The target is a BRO1 domain-containing protein from Mesangiospermae.

Target sequence: MAIDSTKATLVVKCRLACEMVKCWQQAQDNIMNLPLDNGWGEKHCLFVKWKYVEAKAATYYYHGLILDEGNTEKSHGMVVVALQAANEYFKESKKLCEAFNVASPLSRLSFSFPLTHFYVVICSQKTRF

Starting nanobody, numbered sequentially along the chain: QWQLVESGGGLVQAGGSLRLSCTASGFTISLAPTGWYRQTAGNEREWVALIVGSRGLYYADSVKGRFTISRDNAKNTVYLQMNSLKPEDTAVYYCTALGEDDDYYTFGFYWGQGTPVTVSS

Here is the predicted structure of the unmutated complex.
């Protein structure tokens, strides 16, 4: 293979995230036409929206990492923008996760995935742009 | 196909205002992070502003308080309101949108052709 295996892994992850965005968008479209009178409709809508926004965050995160691997001065400004976009969608996904957890019928899924930490690292890197 | 067309550039005196527009075709602009970059005579393209989702507004330090990014979803258009313009704001302004495709070589960035802005003293 002529490519760094780390970069090849990021490209595969980015492709998967892009496909997940498409899948969750379709799920969102399909669920909008379902009956909503028993409460589970709202909870399912929140779950699908949460996962859609999470996939979008992942997409821009991996694009940012791929650009950072490119190691060019011109890509640094684009890295910051991609990661800021990822950050905003990640924040929104956390809000949707909390909304899901408090919606009726009461059931709770943990928002314990560790993506929050990459934020602190990336923001400290990007203060120089 | 995704296209971005900028407009609203021109010549303005220092202290003046301009509003740049960027109209998207081929996609729904509210679903994509959208922003502005500018390129000065120094050959460096720099980020200016970014709008993400319904509430994410971000600005470069050099334009905070003077520039405002906004979006009109019905017109599929993003705007950059530039107030209190300075000669150092002279640049070609580019609209950009971040796609959700897996095209490794675009890295998800789509660009317009640019609209020149000249701020004279």

All structures and binding outcomes here come from computation, not measurement.

The first candidate makes two replacements in the binder, L31Y and G108N. In CDR1, L31 forms a backbone hydrogen bond with target K56, while G108 in CDR3 only grazes target H63. The pair is predicted to bind far worse, so the starting design remains the template, the best design so far. No reliable pose emerges to show which replacement is responsible.

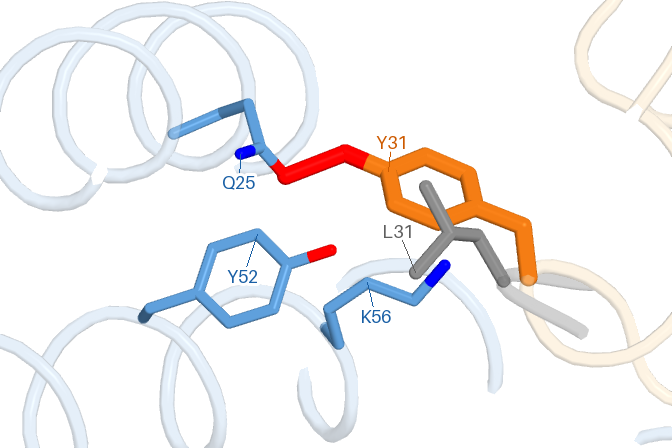
L31Y near target Q25, Y52 and K56, with the old side chain in gray, the new one in orange and target residues in blue. Only one of the repeated predictions is pictured each time, with dashes for its possible hydrogen bonds; the text follows the consensus of the predictions, so the two can differ.

Next come L50W in CDR2 and F109I in CDR3. Both original residues rest against target V81, and F109 also reaches target M78. Predicted binding is much worse, and the binder cannot be placed with confidence. Tryptophan may crowd this hydrophobic patch, or isoleucine may cover too little of it.

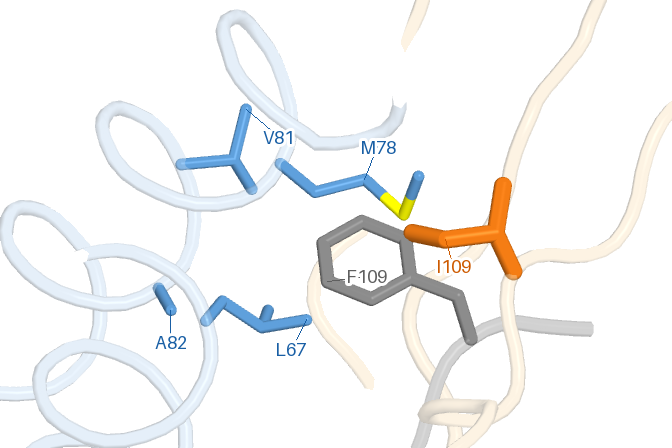
F109I beside target L67, M78, V81 and A82.

R55S and Y58H both alter CDR2. R55 sits near another positive charge, target K95, and Y58 lies against target E88 and hydrogen-bonds to it. This candidate is predicted to bind better and becomes the template. S55 makes no lasting contact, while H58 keeps the hydrogen bond and touches target Q84 as well as E88. Relief of charge repulsion is a plausible reason, though histidine could also contribute.

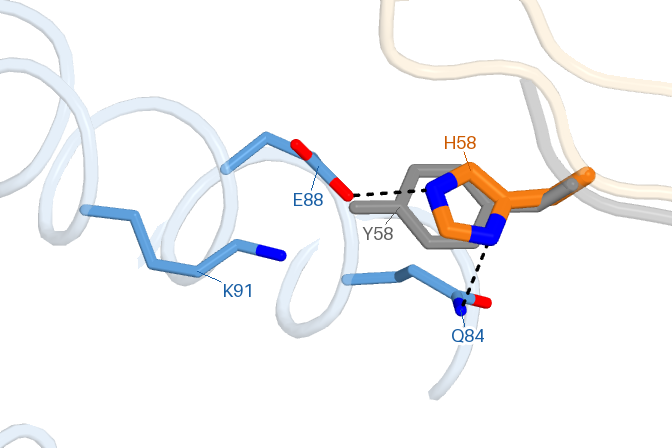
Y58H with target Q84, E88 and K91.

In CDR3, G99A adds a methyl group where glycine skims target T59, Y60 and H63, and F109Y adds a hydroxyl to the ring covering target M78 and V81. The result is predicted to bind far worse. Y109 hydrogen-bonds to target H63 and touches L67 and M78, while A99 has no stable partner. The pose shifts, and binder W47 and L50 leave target V81, a loss that may outweigh the new bond.

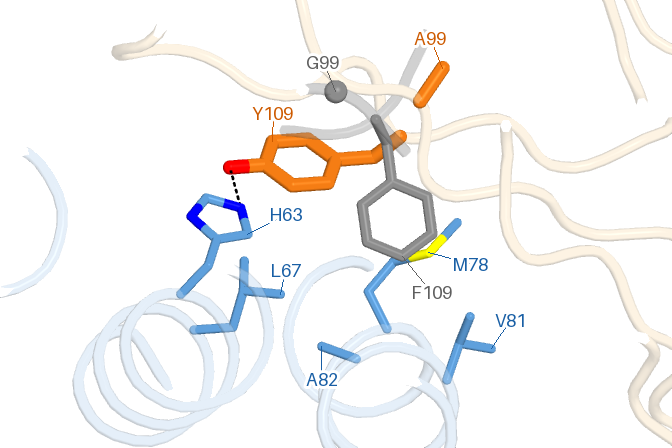
F109Y and G99A among target H63, L67, M78, V81 and A82.

L98Y and E100Y put two tyrosines into CDR3. L98 nestles against target Y60, V81 and A82, while E100 touches target V21, forms a salt bridge with K56 and hydrogen-bonds to Y60. Predicted binding is better, and both replacements enter the template. Y98 hydrogen-bonds to target H63 and has a backbone bond to Y60, and Y100 leans on target C18 and K22. Binder D102 trades its salt bridge with target R15 for one with K22. The gain may come from a ring at 98 that both packs and bonds, or from the rearranged loop contacts.

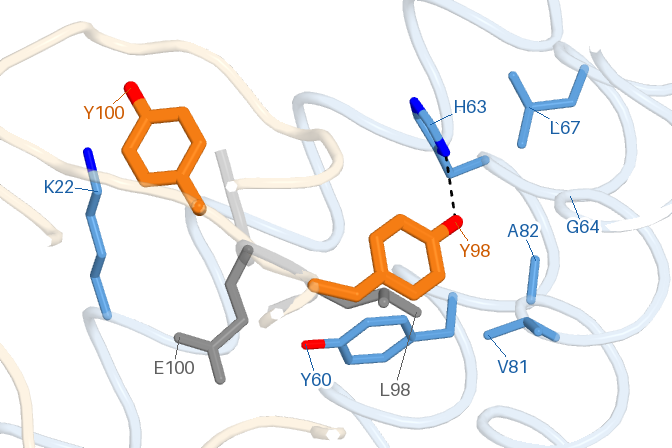
L98Y and E100Y with target K22, Y60, H63, G64, L67, V81 and A82.

The next candidate pairs L31D, at the backbone bond to target K56, with H58Y, which restores tyrosine where histidine meets target Q84 and E88. It is predicted to bind about as well as the template, which stays. Both positions keep their contacts, as makes sense for a backbone bond and for two rings that can each donate a hydrogen bond. This hints that R55S mattered more in the earlier CDR2 pair.

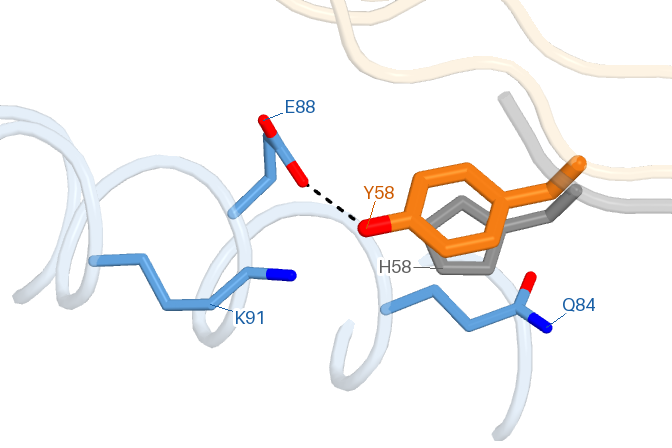
H58Y beside target Q84, E88 and K91.

Y98W enlarges the ring bonded to target H63, and F107P replaces a CDR3 phenylalanine spread across target C18, T59, Y60 and H63. Together they are predicted to bind far worse. W98 still packs but lacks the hydrogen bond to target H63, and P107 retains only H63 as a partner. The salt bridge from binder D102 to target K22 also goes, so several losses may add up.

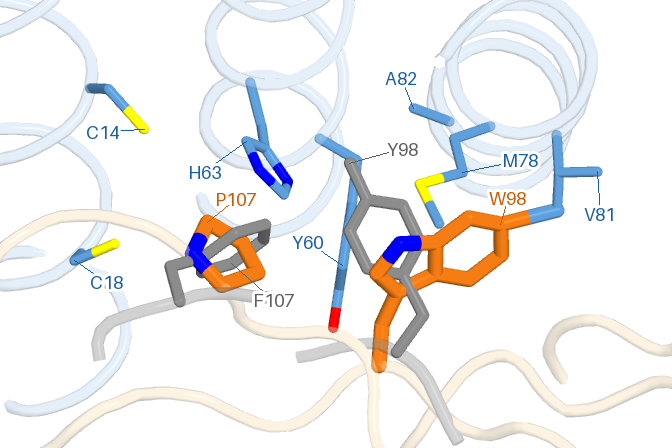
Y98W and F107P with target C14, C18, Y60, H63, M78, V81 and A82.

Y98H tries a smaller ring against target Y60, H63 and A82, alongside A32V at a CDR1 residue that brushes target Y60 and Y89. Predicted binding is essentially unchanged, and the template is kept. V32 remains peripheral, and H98 reproduces tyrosine's contacts, including the hydrogen bond to target H63. Either polar ring seems able to do this job.

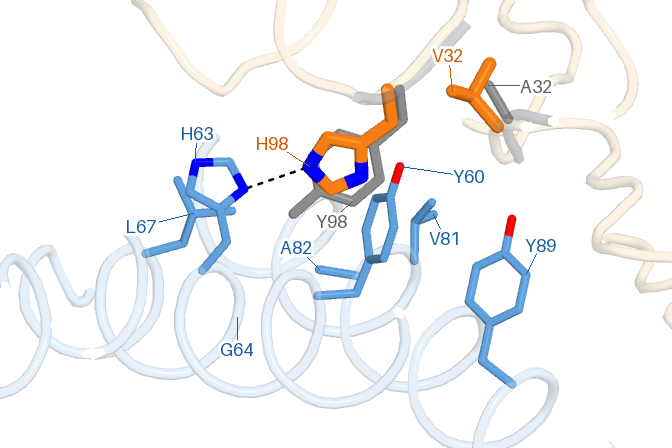
Y98H and A32V with target Y60, H63, G64, L67, V81, A82 and Y89.

Y98N and Y100I remove two rings, the first lying against target Y60, H63 and A82, the second against target C18 and K22. This candidate is predicted to bind much worse. N98 holds on to target Y60 alone, and I100 settles against target C18, V21 and T59. Asparagine is probably too short to stand in for tyrosine, although binder D102 also loses its salt bridge to target K22.

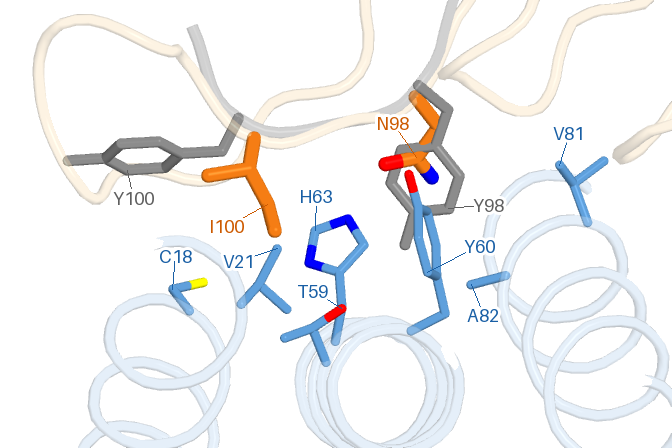
Y98N and Y100I with target C18, V21, T59, Y60, H63, V81 and A82.

G53Y changes a CDR2 glycine with no regular target contact, while F109D puts an acid in place of the ring on target M78 and V81. Binding is predicted to be far worse. There is no trustworthy pose to inspect, but burying a charge against methionine and valine would likely be costly.

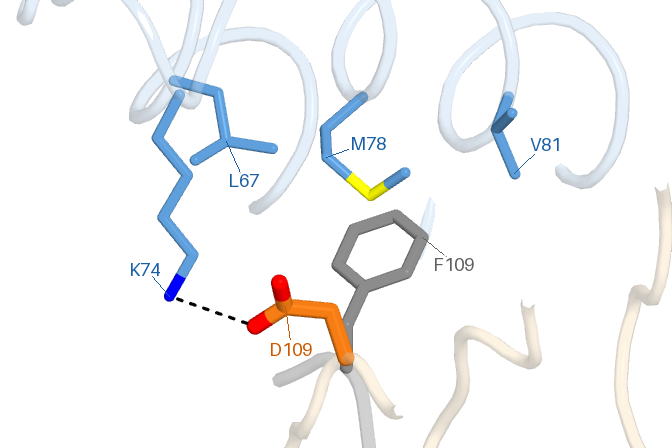
F109D near target L67, K74, M78 and V81.

Two leucines arrive with V52L and F107L. V52 in CDR2 fits against target A85, E88 and Y89, and F107 spans target C18, T59, Y60 and H63. The candidate is predicted to bind far worse, and its placement is uncertain. Both sites remain hydrophobic, which suggests that shape matters in at least one.

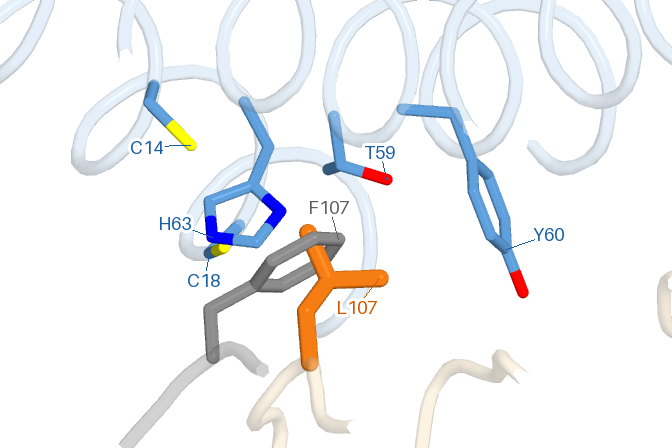
F107L among target C14, C18, T59, Y60 and H63.

L31Y is now paired with F107S, changing the residue bonded to target K56 and the ring lying across target C18, T59, Y60 and H63. Predicted binding comes out much worse. Y31 keeps the backbone bond and adds contact with target Q25, whereas S107 scarcely reaches target H63. The missing phenyl ring is the likelier cause.

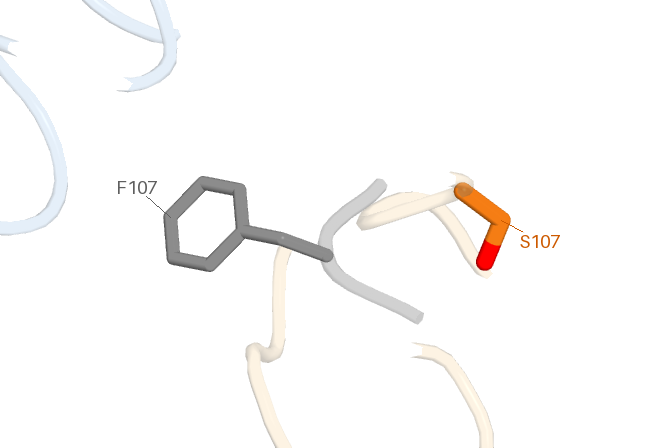
F107S, with the old binder laid onto the new pose.

Y98L and F109V exchange aromatic side chains for branched ones. Y98 contacts target Y60, H63 and A82, and F109 covers target M78 and V81. This version is predicted to bind far worse. L98 packs on target Y60, V81 and A82 but cannot supply the hydrogen bond to H63, and V109 reaches only target M78. Either loss could contribute.

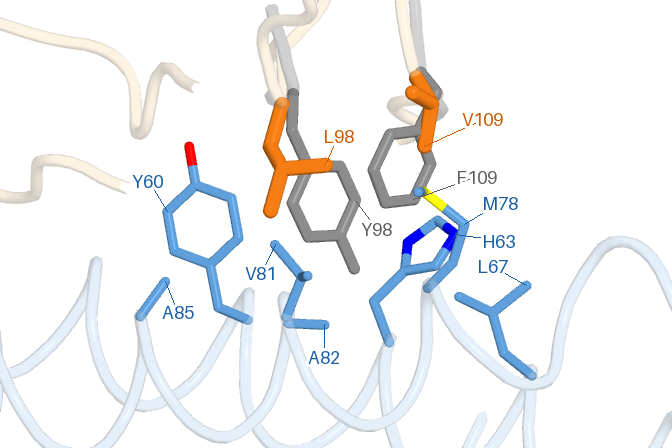
Y98L and F109V with target Y60, H63, L67, M78, V81, A82 and A85.

L50P alters a residue resting on target V81, and Y98F takes the hydroxyl off the tyrosine bonded to target H63. The prediction is for much worse binding. P50 still touches target V81, but the binder shifts, F98 contacts only target V81 and A82, and the backbone bond to target K56 disappears. The hydroxyl may matter, or proline may distort its strand.

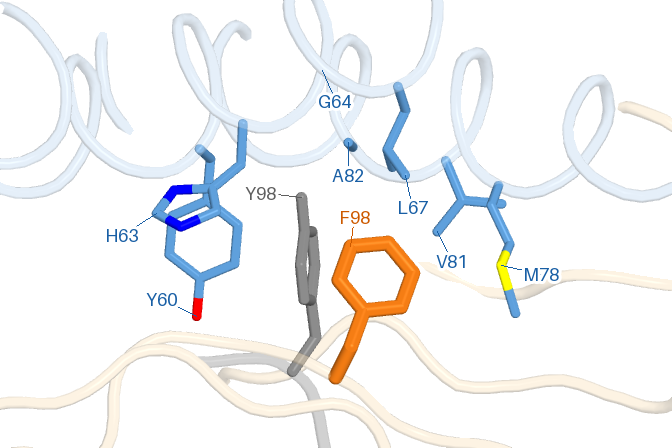
Y98F among target Y60, H63, G64, L67, M78, V81 and A82.

L31D and Y100E introduce two acids, one at the backbone bond to target K56 and one where tyrosine leans on target C18 and K22. The candidate is predicted to bind better and takes over as the template. D31 keeps the same bond, while the restored E100 now forms salt bridges with target R15 and K22, despite the nearby negative charge of target E19. Binder Y105 also gains contact with target R15 and a hydrogen bond to E19. Since L31D was part of a neutral pair earlier, the new charge pairing is the more probable explanation.

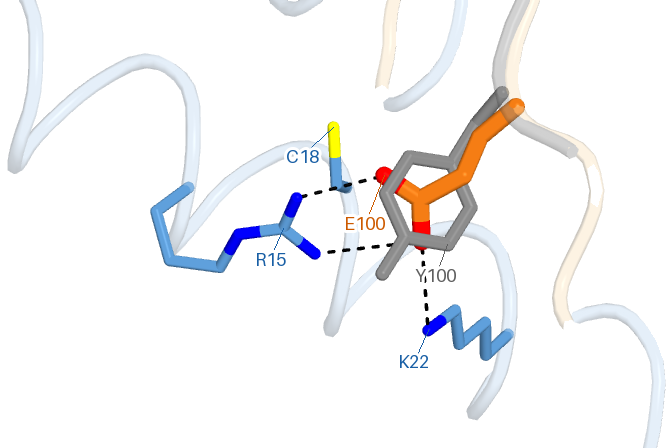
Y100E beside target R15, C18 and K22.

E100P and D102L make two CDR3 positions nonpolar. E100 pairs with target R15 and K22, and D102 with K22. Predicted binding is worse, though the drop is not a large one. P100 touches target C18, L102 hardly meets target K22, and binder Y105 loses its bond to target E19. The lost salt bridges plausibly account for the decline.

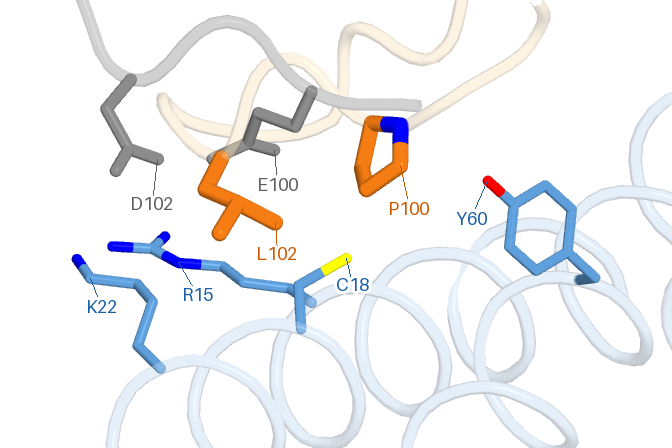
E100P and D102L with target R15, C18, K22 and Y60.

P33E replaces a CDR1 proline seated against target Y60, A85 and Y89, and F107W enlarges the ring on target C18, T59, Y60 and H63. The combination is predicted to bind far worse. E33 adds hydrogen bonds to both target tyrosines, and W107 touches target C14 in place of C18, so the local contacts do not explain the result. Elsewhere, binder D31, E44 and W47 lose contacts with target K56, K74 and V81, respectively, perhaps reflecting a poorer overall fit.

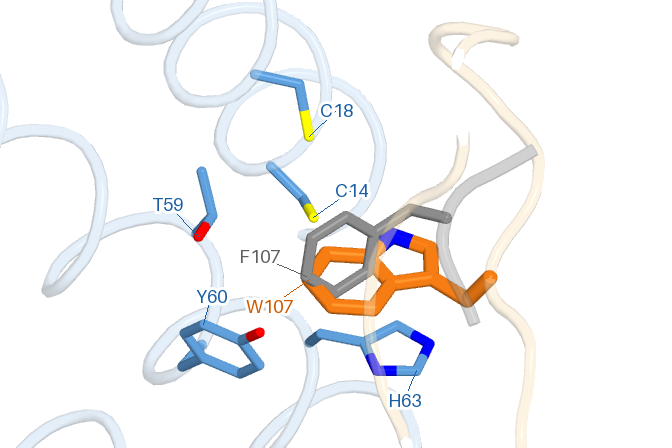
F107W among target C14, C18, T59, Y60 and H63.

S54R adds a charge at a CDR2 position with no consistent target partner, and F109A trims the ring on target M78 and V81 to a methyl group. This candidate is predicted to bind much worse. R54 lands near the positive target K49, and A109 keeps target M78 but loses V81. Repulsion and reduced hydrophobic cover may both play a part.

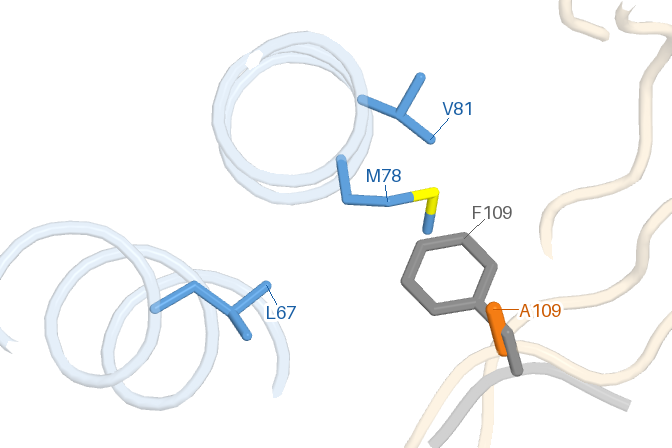
F109A beside target L67, M78 and V81.

The best design in the series carries L31D, R55S, Y58H and L98Y, with position 100 back at its original glutamate. It is predicted to bind far better than the start, with a confidently modelled interface.

Final sequence: QWQLVESGGGLVQAGGSLRLSCTASGFTISDAPTGWYRQTAGNEREWVALIVGSSGLHYADSVKGRFTISRDNAKNTVYLQMNSLKPEDTAVYYCTAYGEDDDYYTFGFYWGQGTPVTVSS

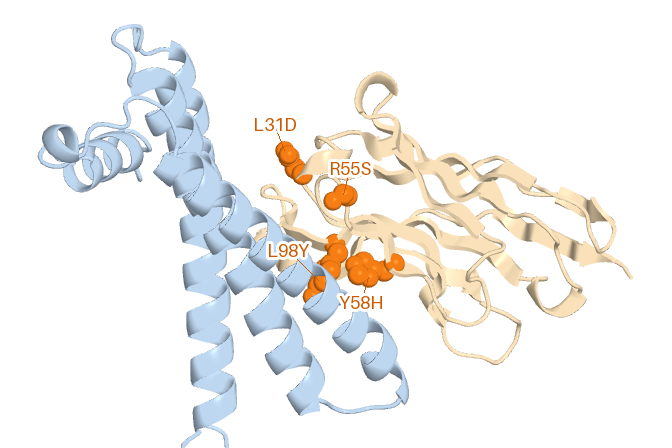
The final complex, with the target in pale blue, the binder in pale orange and side chains that differ from the start as orange spheres.

Against this target's helices, the predictions favor three rings in CDR3. Binder F107 covers target C18, T59, Y60 and H63, and binder F109 covers target M78 and V81. Every candidate that changes either is predicted to bind far worse, though each also carries a second replacement. Binder position 98 appears to want a ring that hydrogen-bonds to target H63, as tyrosine and histidine do.

Around that core, the predictions favor acids at binder positions 100 and 102, facing the basic patch of target R15 and K22. They also support keeping binder W47 and L50 against target V81, and the compact P33 and V52 against target A85 and Y89. Histidine or tyrosine at binder position 58 can bond to target E88, and position 31 accepts leucine or aspartate. The things to avoid are positive CDR2 charges near target K49 or K95, and changes to the size or polarity of the two core phenylalanines, even when they offer an extra hydrogen bond.